# Side-chain replacements in a nanobody against a Motiliproteus GIY-YIG domain-containing protein

Target, a GIY-YIG domain-containing protein from Motiliproteus: MKTASSKQSSTSLWYLYIIETAKGRLYTGITTNVQRRFMEHSKGKGAKYFRLDSPKQVIYQCEFPDRSSATKEEIRIKSLSRGQKLLLVKNSDVNISNR

Starting nanobody binder (both chains numbered sequentially): QVQLQESGGGLVAAGGSLRLSCAASGNTYFLNTMGWYRQAPGKERELVASITIFGGTEYADSVKGRFTISRDNAKNTVYLAMASLKPEDTAVYYCAAKEPPVRRGGILIYPKYVYWGQGTQVTVSS

The predicted pose of the binder on its target:
């Protein structure tokens, strides 16, 4: 999954994201723009994973300075069980007063 | 682009009840925690209640036991049931919503409420 020009740039932030699907499955991916990538998945221009199970909700994102570091976390998260992924997401979902 | 629309405010006698609704439209697939804030004249806006996409709730101490927040994901709507209302609850009530939290290098970047409704007036007469 190569994005943007042929350059590796430390100024291009990368995001790991988790999408909950209509059937309740959890999809992990990386991108430079999570909203754009979600729309690509929704329109059938993204991962084949969504062909029979449409994307429903972005439930998690994690920012990285480059693609390599995002890829390492993607590999790690894809090895987690569903329960471990949900715990990760819940631990990121904090209730904070507007500061 | 997310729009939040509150409804259900009004005038009610002390001890009475109201139910606020907040309907979200637009890119709701990118919403996470939603909440209610209120602002009385001359006071700072304060959190009243919030609810996560998994149903976890938090309340201001001043409303615990009297207010209940709930969420209908199918309608993209959050509710605030207010009971045992007091004159001190008089305020403009705002619906607010966050995007998913962002974590960088083990540091949680605290997400801010980025979407706000126009507000609905709740007035509790003594």
């Amino acid at each position: 999954m190569k994005t943007a020009s042929s350059k590796q740039s430390s100024t291009s932030l990368w995001y790991l994201y988790i999408i909950e699907t209509a059937k309740g499955r959890l999809y992990t991916g990386i991108t430079t723009n999570v909203q754009r990538r979600f729309m690509e998945h929704s329109k059938g221009k993204g991962a084949k994973y969504f062909r029979l199970d449409s994307p429903k909700q972005v439930i998690y994102q994690c920012e990285f300075p480059d693609r390599s570091s995002a890829t390492k976390e993607e590999i790690r998260i894809k090895s987690l069980s569903r329960g471990q992924k949900l715990l990760l997401v819940k631990n990121s979902d904090v209730n904070i007063s507007n500061r | 682009q997310v729009q939040l629309q509150e409804s259900g405010g009004g005038l009610v006698a002390a001890g009475g009840s109201l139910r606020l609704s907040c309907a979200a439209s637009g890119n709701t697939y990118f919403l996470n925690t939603m909440g209610w804030y209120r602002q009385a004249p001359g006071k700072e806006r304060e959190l009243v209640a919030s609810i996560t996409i998994f149903g976890g709730t938090e309340y201001a101490d001043s409303v615990k036991g009297r207010f209940t927040i709930s969420r209908d994901n199918a309608k993209n709507t959050v509710y605030l049931a207010m009971a045992s209302l007091k004159p001190e609850d008089t305020a403009v009530y705002y619906c607010a919503a966050k995007e998913p939290p962002v974590r960088r290098g083990g540091i949680l970047i605290y997400p801010k409420y980025v979407y706000w409704g126009q507000g609905t007036q709740v007035t509790v007469s003594s």

All structures and binding effects are computed rather than measured, and may be mistaken.

## 1. G56R+V102I+Y110E

In the G56R+V102I+Y110E variant, predicted recognition of the target improves over the starting sequence. In CDR2, glycine only grazes target N95, whereas R56 packs against it and hydrogen-bonds to the target's D93 backbone. In CDR3, the larger I102 adds target Y15 to its contacts with Q61 and E63, while E110 gives up the tyrosine's packing on target I96. The longer reach at 56 and 102 may explain the gain, though neither is tested alone. This variant becomes the parent sequence.

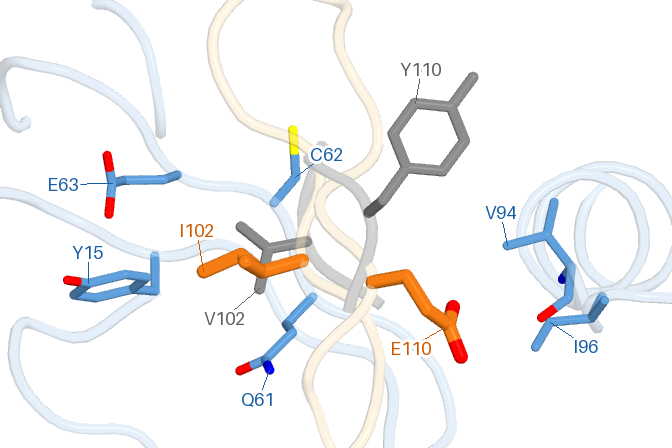
V102I and Y110E near target Y15, Q61, E63, V94 and I96, with old side chains gray, new ones orange and target residues blue. Dashes in these pictures mark polar contacts in a single prediction; some don't hold up in repeat predictions, and the text doesn't count them.

## 2. R56Y+R104K+L108F

R56Y+R104K+L108F leaves the nanobody an equally good binder in the prediction. Y56 loses the hydrogen bonds to target D93 and N95, and in CDR3, K104 loses the salt bridge to target E63 and F108 the contact with V94. The pose shifts, and new CDR1 hydrogen bonds to target Q35 and Q57 may compensate. The parent sequence stays.

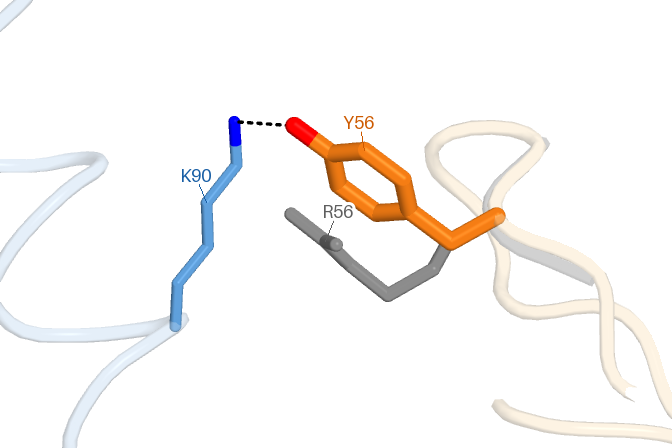
R56Y near target K90, with the old binder superposed on the new pose.

## 3. F54R+R104I

With F54R+R104I engineered into the binder, the target is predicted to find it a looser partner. In CDR2, R54 gains a salt bridge to target E20 but abandons the phenylalanine's packing on I59 and V89. I104 still touches target E63 but has no charge to pair with it. The new ion pair apparently does not repay these losses, and the variant is dropped.

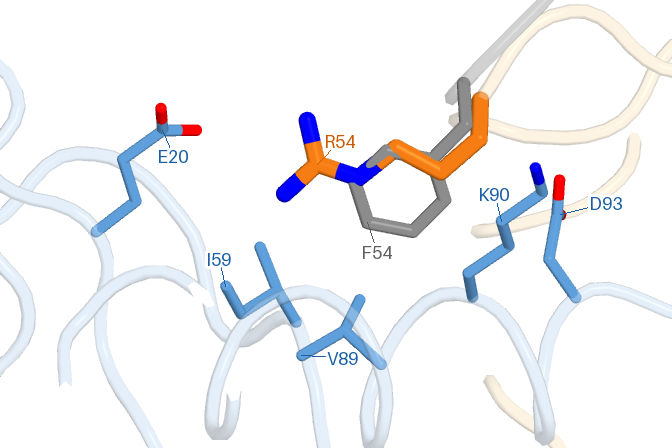
F54R among target E20, I59, V89, K90 and D93.

## 4. F30M

For the F30M variant, predicted affinity falls relative to the parent sequence. The CDR1 phenylalanine lies against target V34, Q35, V58 and Q61, bridging helix and strand, while methionine retains only V58. In this background, the flexible chain seems to fill the site less well than the ring. F30 is retained.

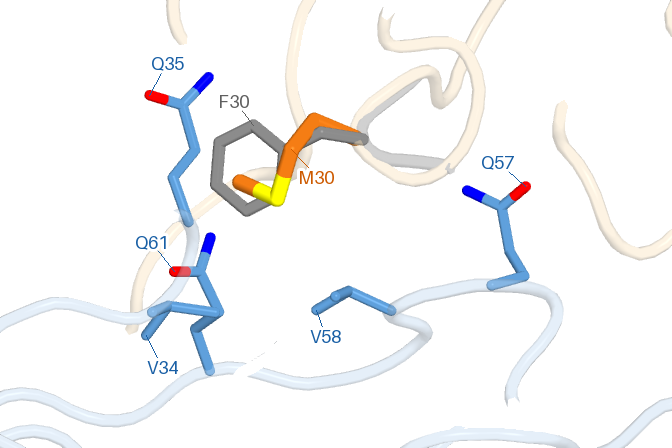
F30M beside target V34, Q35, Q57, V58 and Q61.

## 5. P100L

The P100L variant is predicted to bind the target better. This CDR3 position keeps its backbone hydrogen bond to target Q61, and leucine adds packing along the strand at V58, I59, Y60 and Q61. Covering this largely nonpolar surface is the likely benefit. L100 joins the parent sequence.

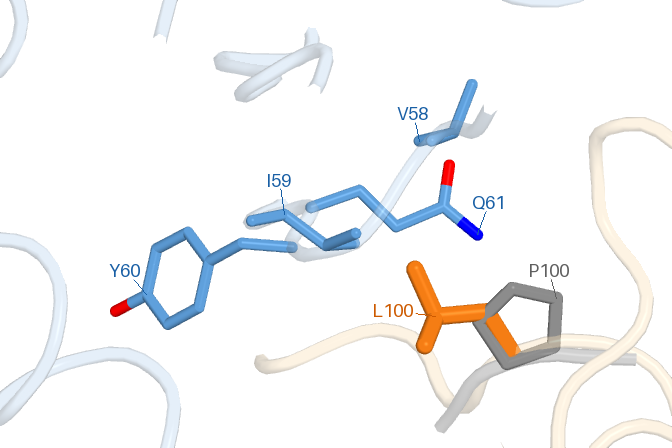
P100L against target V58, I59, Y60 and Q61.

## 6. Y29E+L108P

In the Y29E+L108P variant, modelled recognition of the target surpasses that of the parent sequence. In CDR1, E29 loses target M39 but preserves packing on F38 and the backbone hydrogen bonds to Q57 and V58. P108 settles against target V94 and I96, which leucine only brushed. Proline may also stiffen CDR3, although the two replacements cannot be credited separately. Both are carried forward.

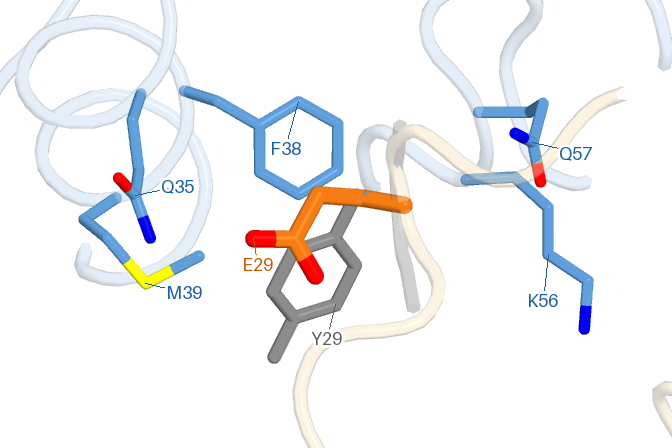
Y29E near target Q35, F38, M39, K56 and Q57.

## 7. S50N+I51P

S50N+I51P leaves the nanobody a much weaker predicted binder. N50 loses the serine's hydrogen bond to target N95, and P51 makes no lasting contact. The pose shifts, and binder T52 and F54 part from target D93. Proline, which lacks a backbone NH, may distort the start of CDR2. Neither replacement is kept.

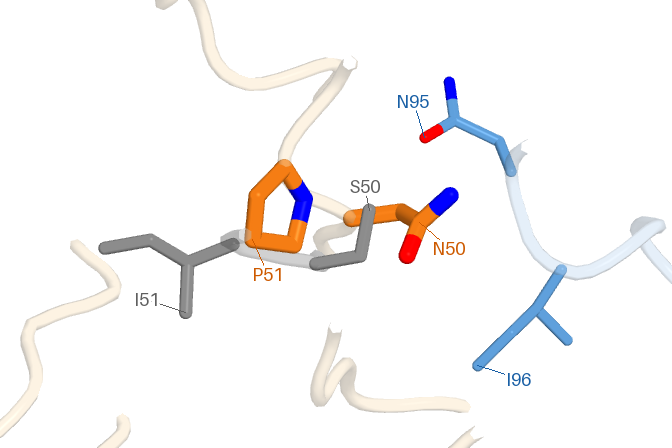
S50N and I51P near target N95 and I96, with the old binder superposed on the new pose.

## 8. N27T+F30V+R56Q

If N27T+F30V+R56Q is introduced, the target is expected to find the binder a far looser partner. Position 27 in CDR1 remains marginal at target Q35. The short V30 loses the ring's packing, and neutral Q56 loses the arginine's salt bridge and backbone contact at target D93. Binder S50 and T52 also release target N95 and D93. Weakening CDR1 and CDR2 together probably explains the large drop, and the parent sequence stands.

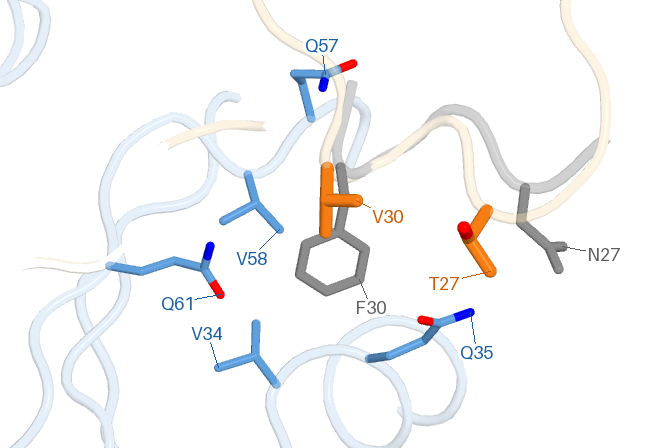
F30V and N27T near target V34, Q35, Q57, V58 and Q61.

## 9. I51M+T57I

For the I51M+T57I variant, computed affinity stays about level. Both CDR2 positions merely skim target N95 before and after, so their side chains likely matter little to the interface. The variant is not adopted.

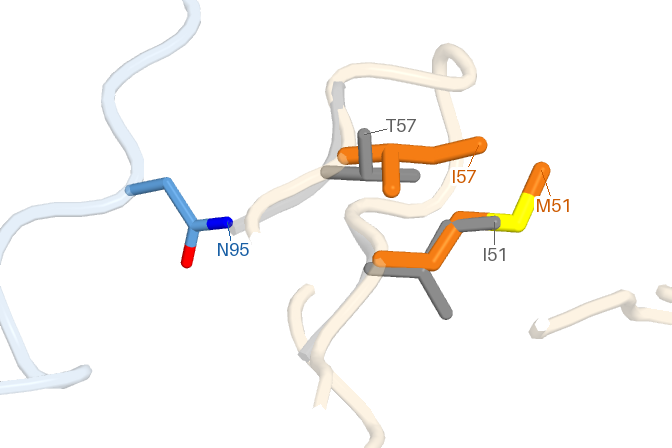
T57I and I51M near target N95.

## 10. F30Y+R56K+R103K

The F30Y+R56K+R103K variant is predicted to bind the target much worse. Y30 gains a hydrogen bond to the target's Q35 backbone but loses Q61. In CDR3, K103 keeps the backbone pairing with target Q61 and E63 but loses a hydrogen bond to the S92 backbone. K56 hardly reaches target D93, suggesting that positive charge alone does not reproduce the grip of arginine's guanidinium group. All three are discarded.

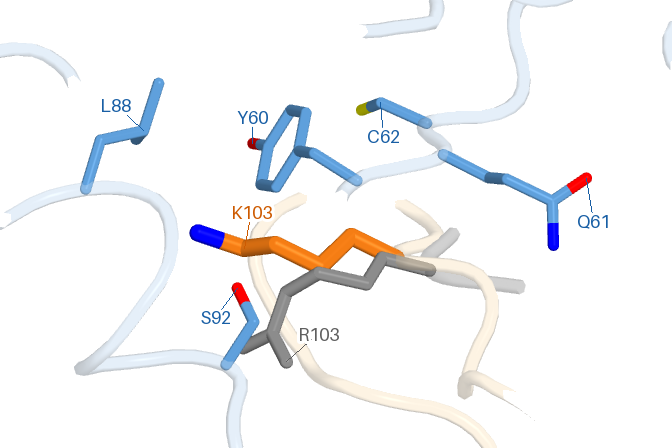
R103K beside target Y60, Q61, C62, L88 and S92.

## 11. E29Y+N32W+K98V

In the E29Y+N32W+K98V variant, predicted recognition is poorer than in the parent sequence. Y29 regains target M39, and W32 in CDR1 adds packing on target I59 and D93 and hydrogen bonds to D93 and V94. In CDR3, V98 cannot make the lysine's hydrogen bonds to target I96 and N98. Binder I53 also leaves target I59, so the bulky tryptophan may be displacing existing contacts. The parent sequence is unchanged.

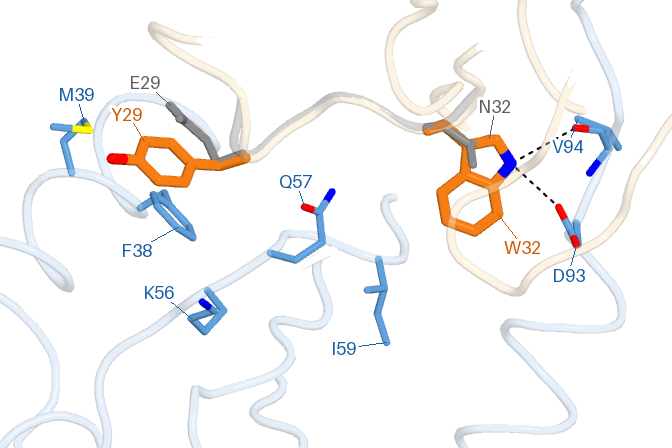
E29Y and N32W near target F38, M39, Q57, I59, D93 and V94.

## 12. L31Y+I53L

L31Y+I53L leaves the nanobody a weaker binder in the model. Y31 in CDR1 keeps the backbone hydrogen bond to target Q57, and L53 in CDR2 packs on Q57 as well as I59. These contacts do not explain the decline, though the loss of the salt bridge between binder R56 and target D93 may contribute. The variant is set aside.

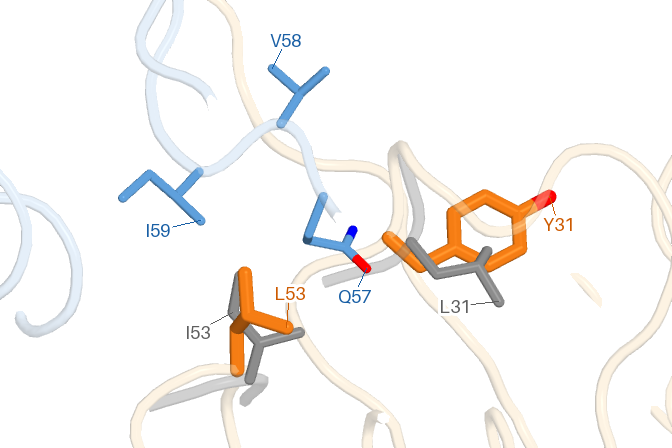
I53L and L31Y near target Q57, V58 and I59.

## 13. F30M+R103V+P111Q

With F30M+R103V+P111Q built in, the target is predicted to find the binder a tighter partner. M30 packs on target V34 and V58, and neighboring binder E29 gains a hydrogen bond to Q35. V103 loses target S92 but keeps the packing on Y60 and C62 and the backbone pairing with Q61 and E63. Q111 in CDR3 relinquishes target I96.

Valine favors an extended backbone and may steady the pairing with the target strand. Since F30M alone is unfavorable in variant 4, the gain plausibly comes from the other replacements or the changed background. This variant becomes the parent sequence.

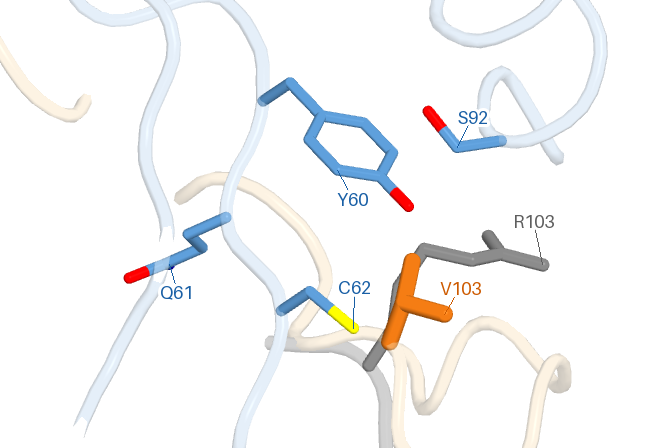
R103V against target Y60, Q61, C62 and S92.

## 14. I102P

For the I102P variant, expected affinity falls. Proline keeps the contact with target Q61 but loses E63. Its constrained backbone may also suit the strand pairing at neighboring binder V103 poorly. I102 stays.

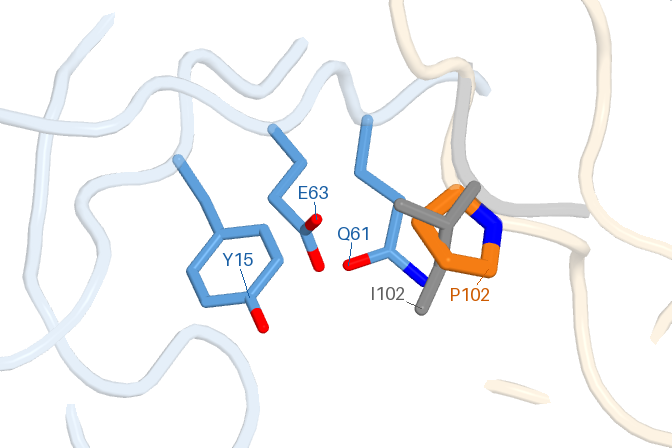
I102P near target Y15, Q61 and E63.

## 15. E58Y+E110M

The E58Y+E110M variant is predicted to bind about as well as the parent sequence. Y58 in CDR2 still packs on target S97 but loses the hydrogen bond, and M110 keeps target V94 but loses I96. These contacts with the target's terminal loop appear tolerant of change. Neither replacement is carried forward.

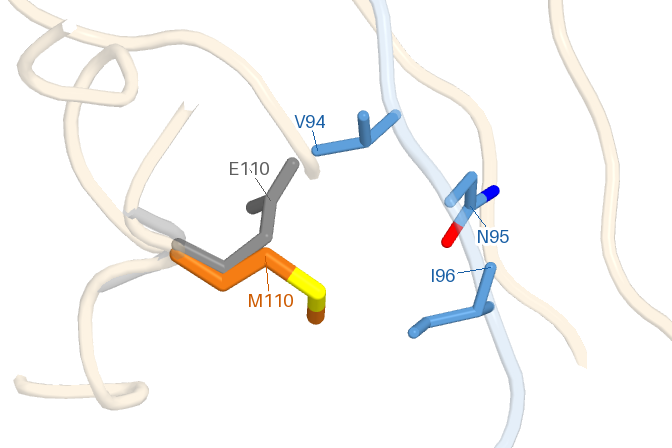
E110M near target V94, N95 and I96.

## 16. N32Y+L100F+I102V

In the N32Y+L100F+I102V variant, predicted recognition is far poorer than in the parent sequence. Y32 makes new contacts with target D93 and I96. F100 trades target V58 for Y60 and I96, while V102 keeps Q61 and E63 and adds Y15. The contacts do not account for so large a decline, though the added rings may crowd each other near target I96. The variant is dropped.

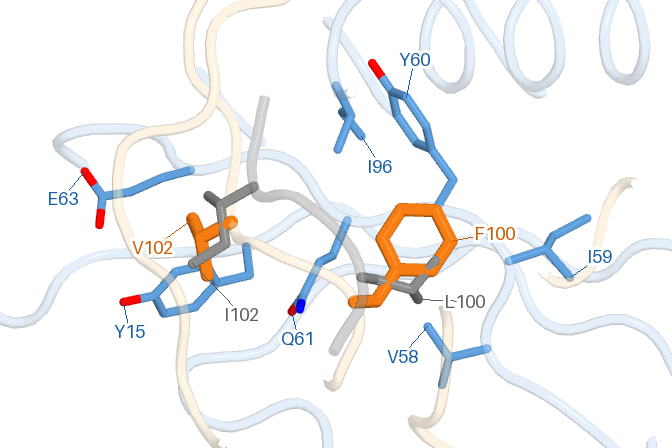
L100F and I102V near target Y15, V58, I59, Y60, Q61, E63 and I96.

## What the predictions favor

The best design is variant 13, which carries Y29E+F30M+G56R+P100L+V102I+R103V+L108P+Y110E+P111Q. It is predicted to bind far better than the starting nanobody, with a confidently modelled interface.

Final sequence: QVQLQESGGGLVAAGGSLRLSCAASGNTEMLNTMGWYRQAPGKERELVASITIFGRTEYADSVKGRFTISRDNAKNTVYLAMASLKPEDTAVYYCAAKELPIVRGGIPIEQKYVYWGQGTQVTVSS

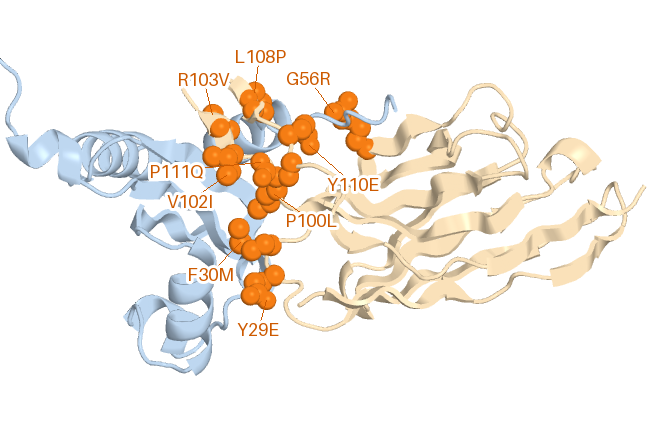
The final complex, with the target pale blue, the binder pale orange and side chains that differ from the start as orange spheres.

The predictions favor a binder that grips the target's Q57–E63 strand through backbone hydrogen bonds from positions 29, 31, 100 and 103, with aliphatic side chains at 100, 102 and 103. Leucine at 100 is the clearest individual gain. Binder position 30 appears to need a sizeable hydrophobic residue, phenylalanine or, in some backgrounds, methionine, against target V34 and V58.

At the target's V89–S97 stretch, the favored binder has F54 against V89 and nearby I59, R56 and T52 on D93, S50 hydrogen-bonded to N95, and P108 on V94. Binder R104 pairs with target E63, although an otherwise altered variant tolerates lysine there.

Proline at binder position 102 is disfavored on its own. On the less certain evidence of combined replacements, the predictions also argue against proline at 51, valine at 30, arginine at 54, glutamine or lysine at 56, and large aromatic rings at 32 or 100, even where these add contacts.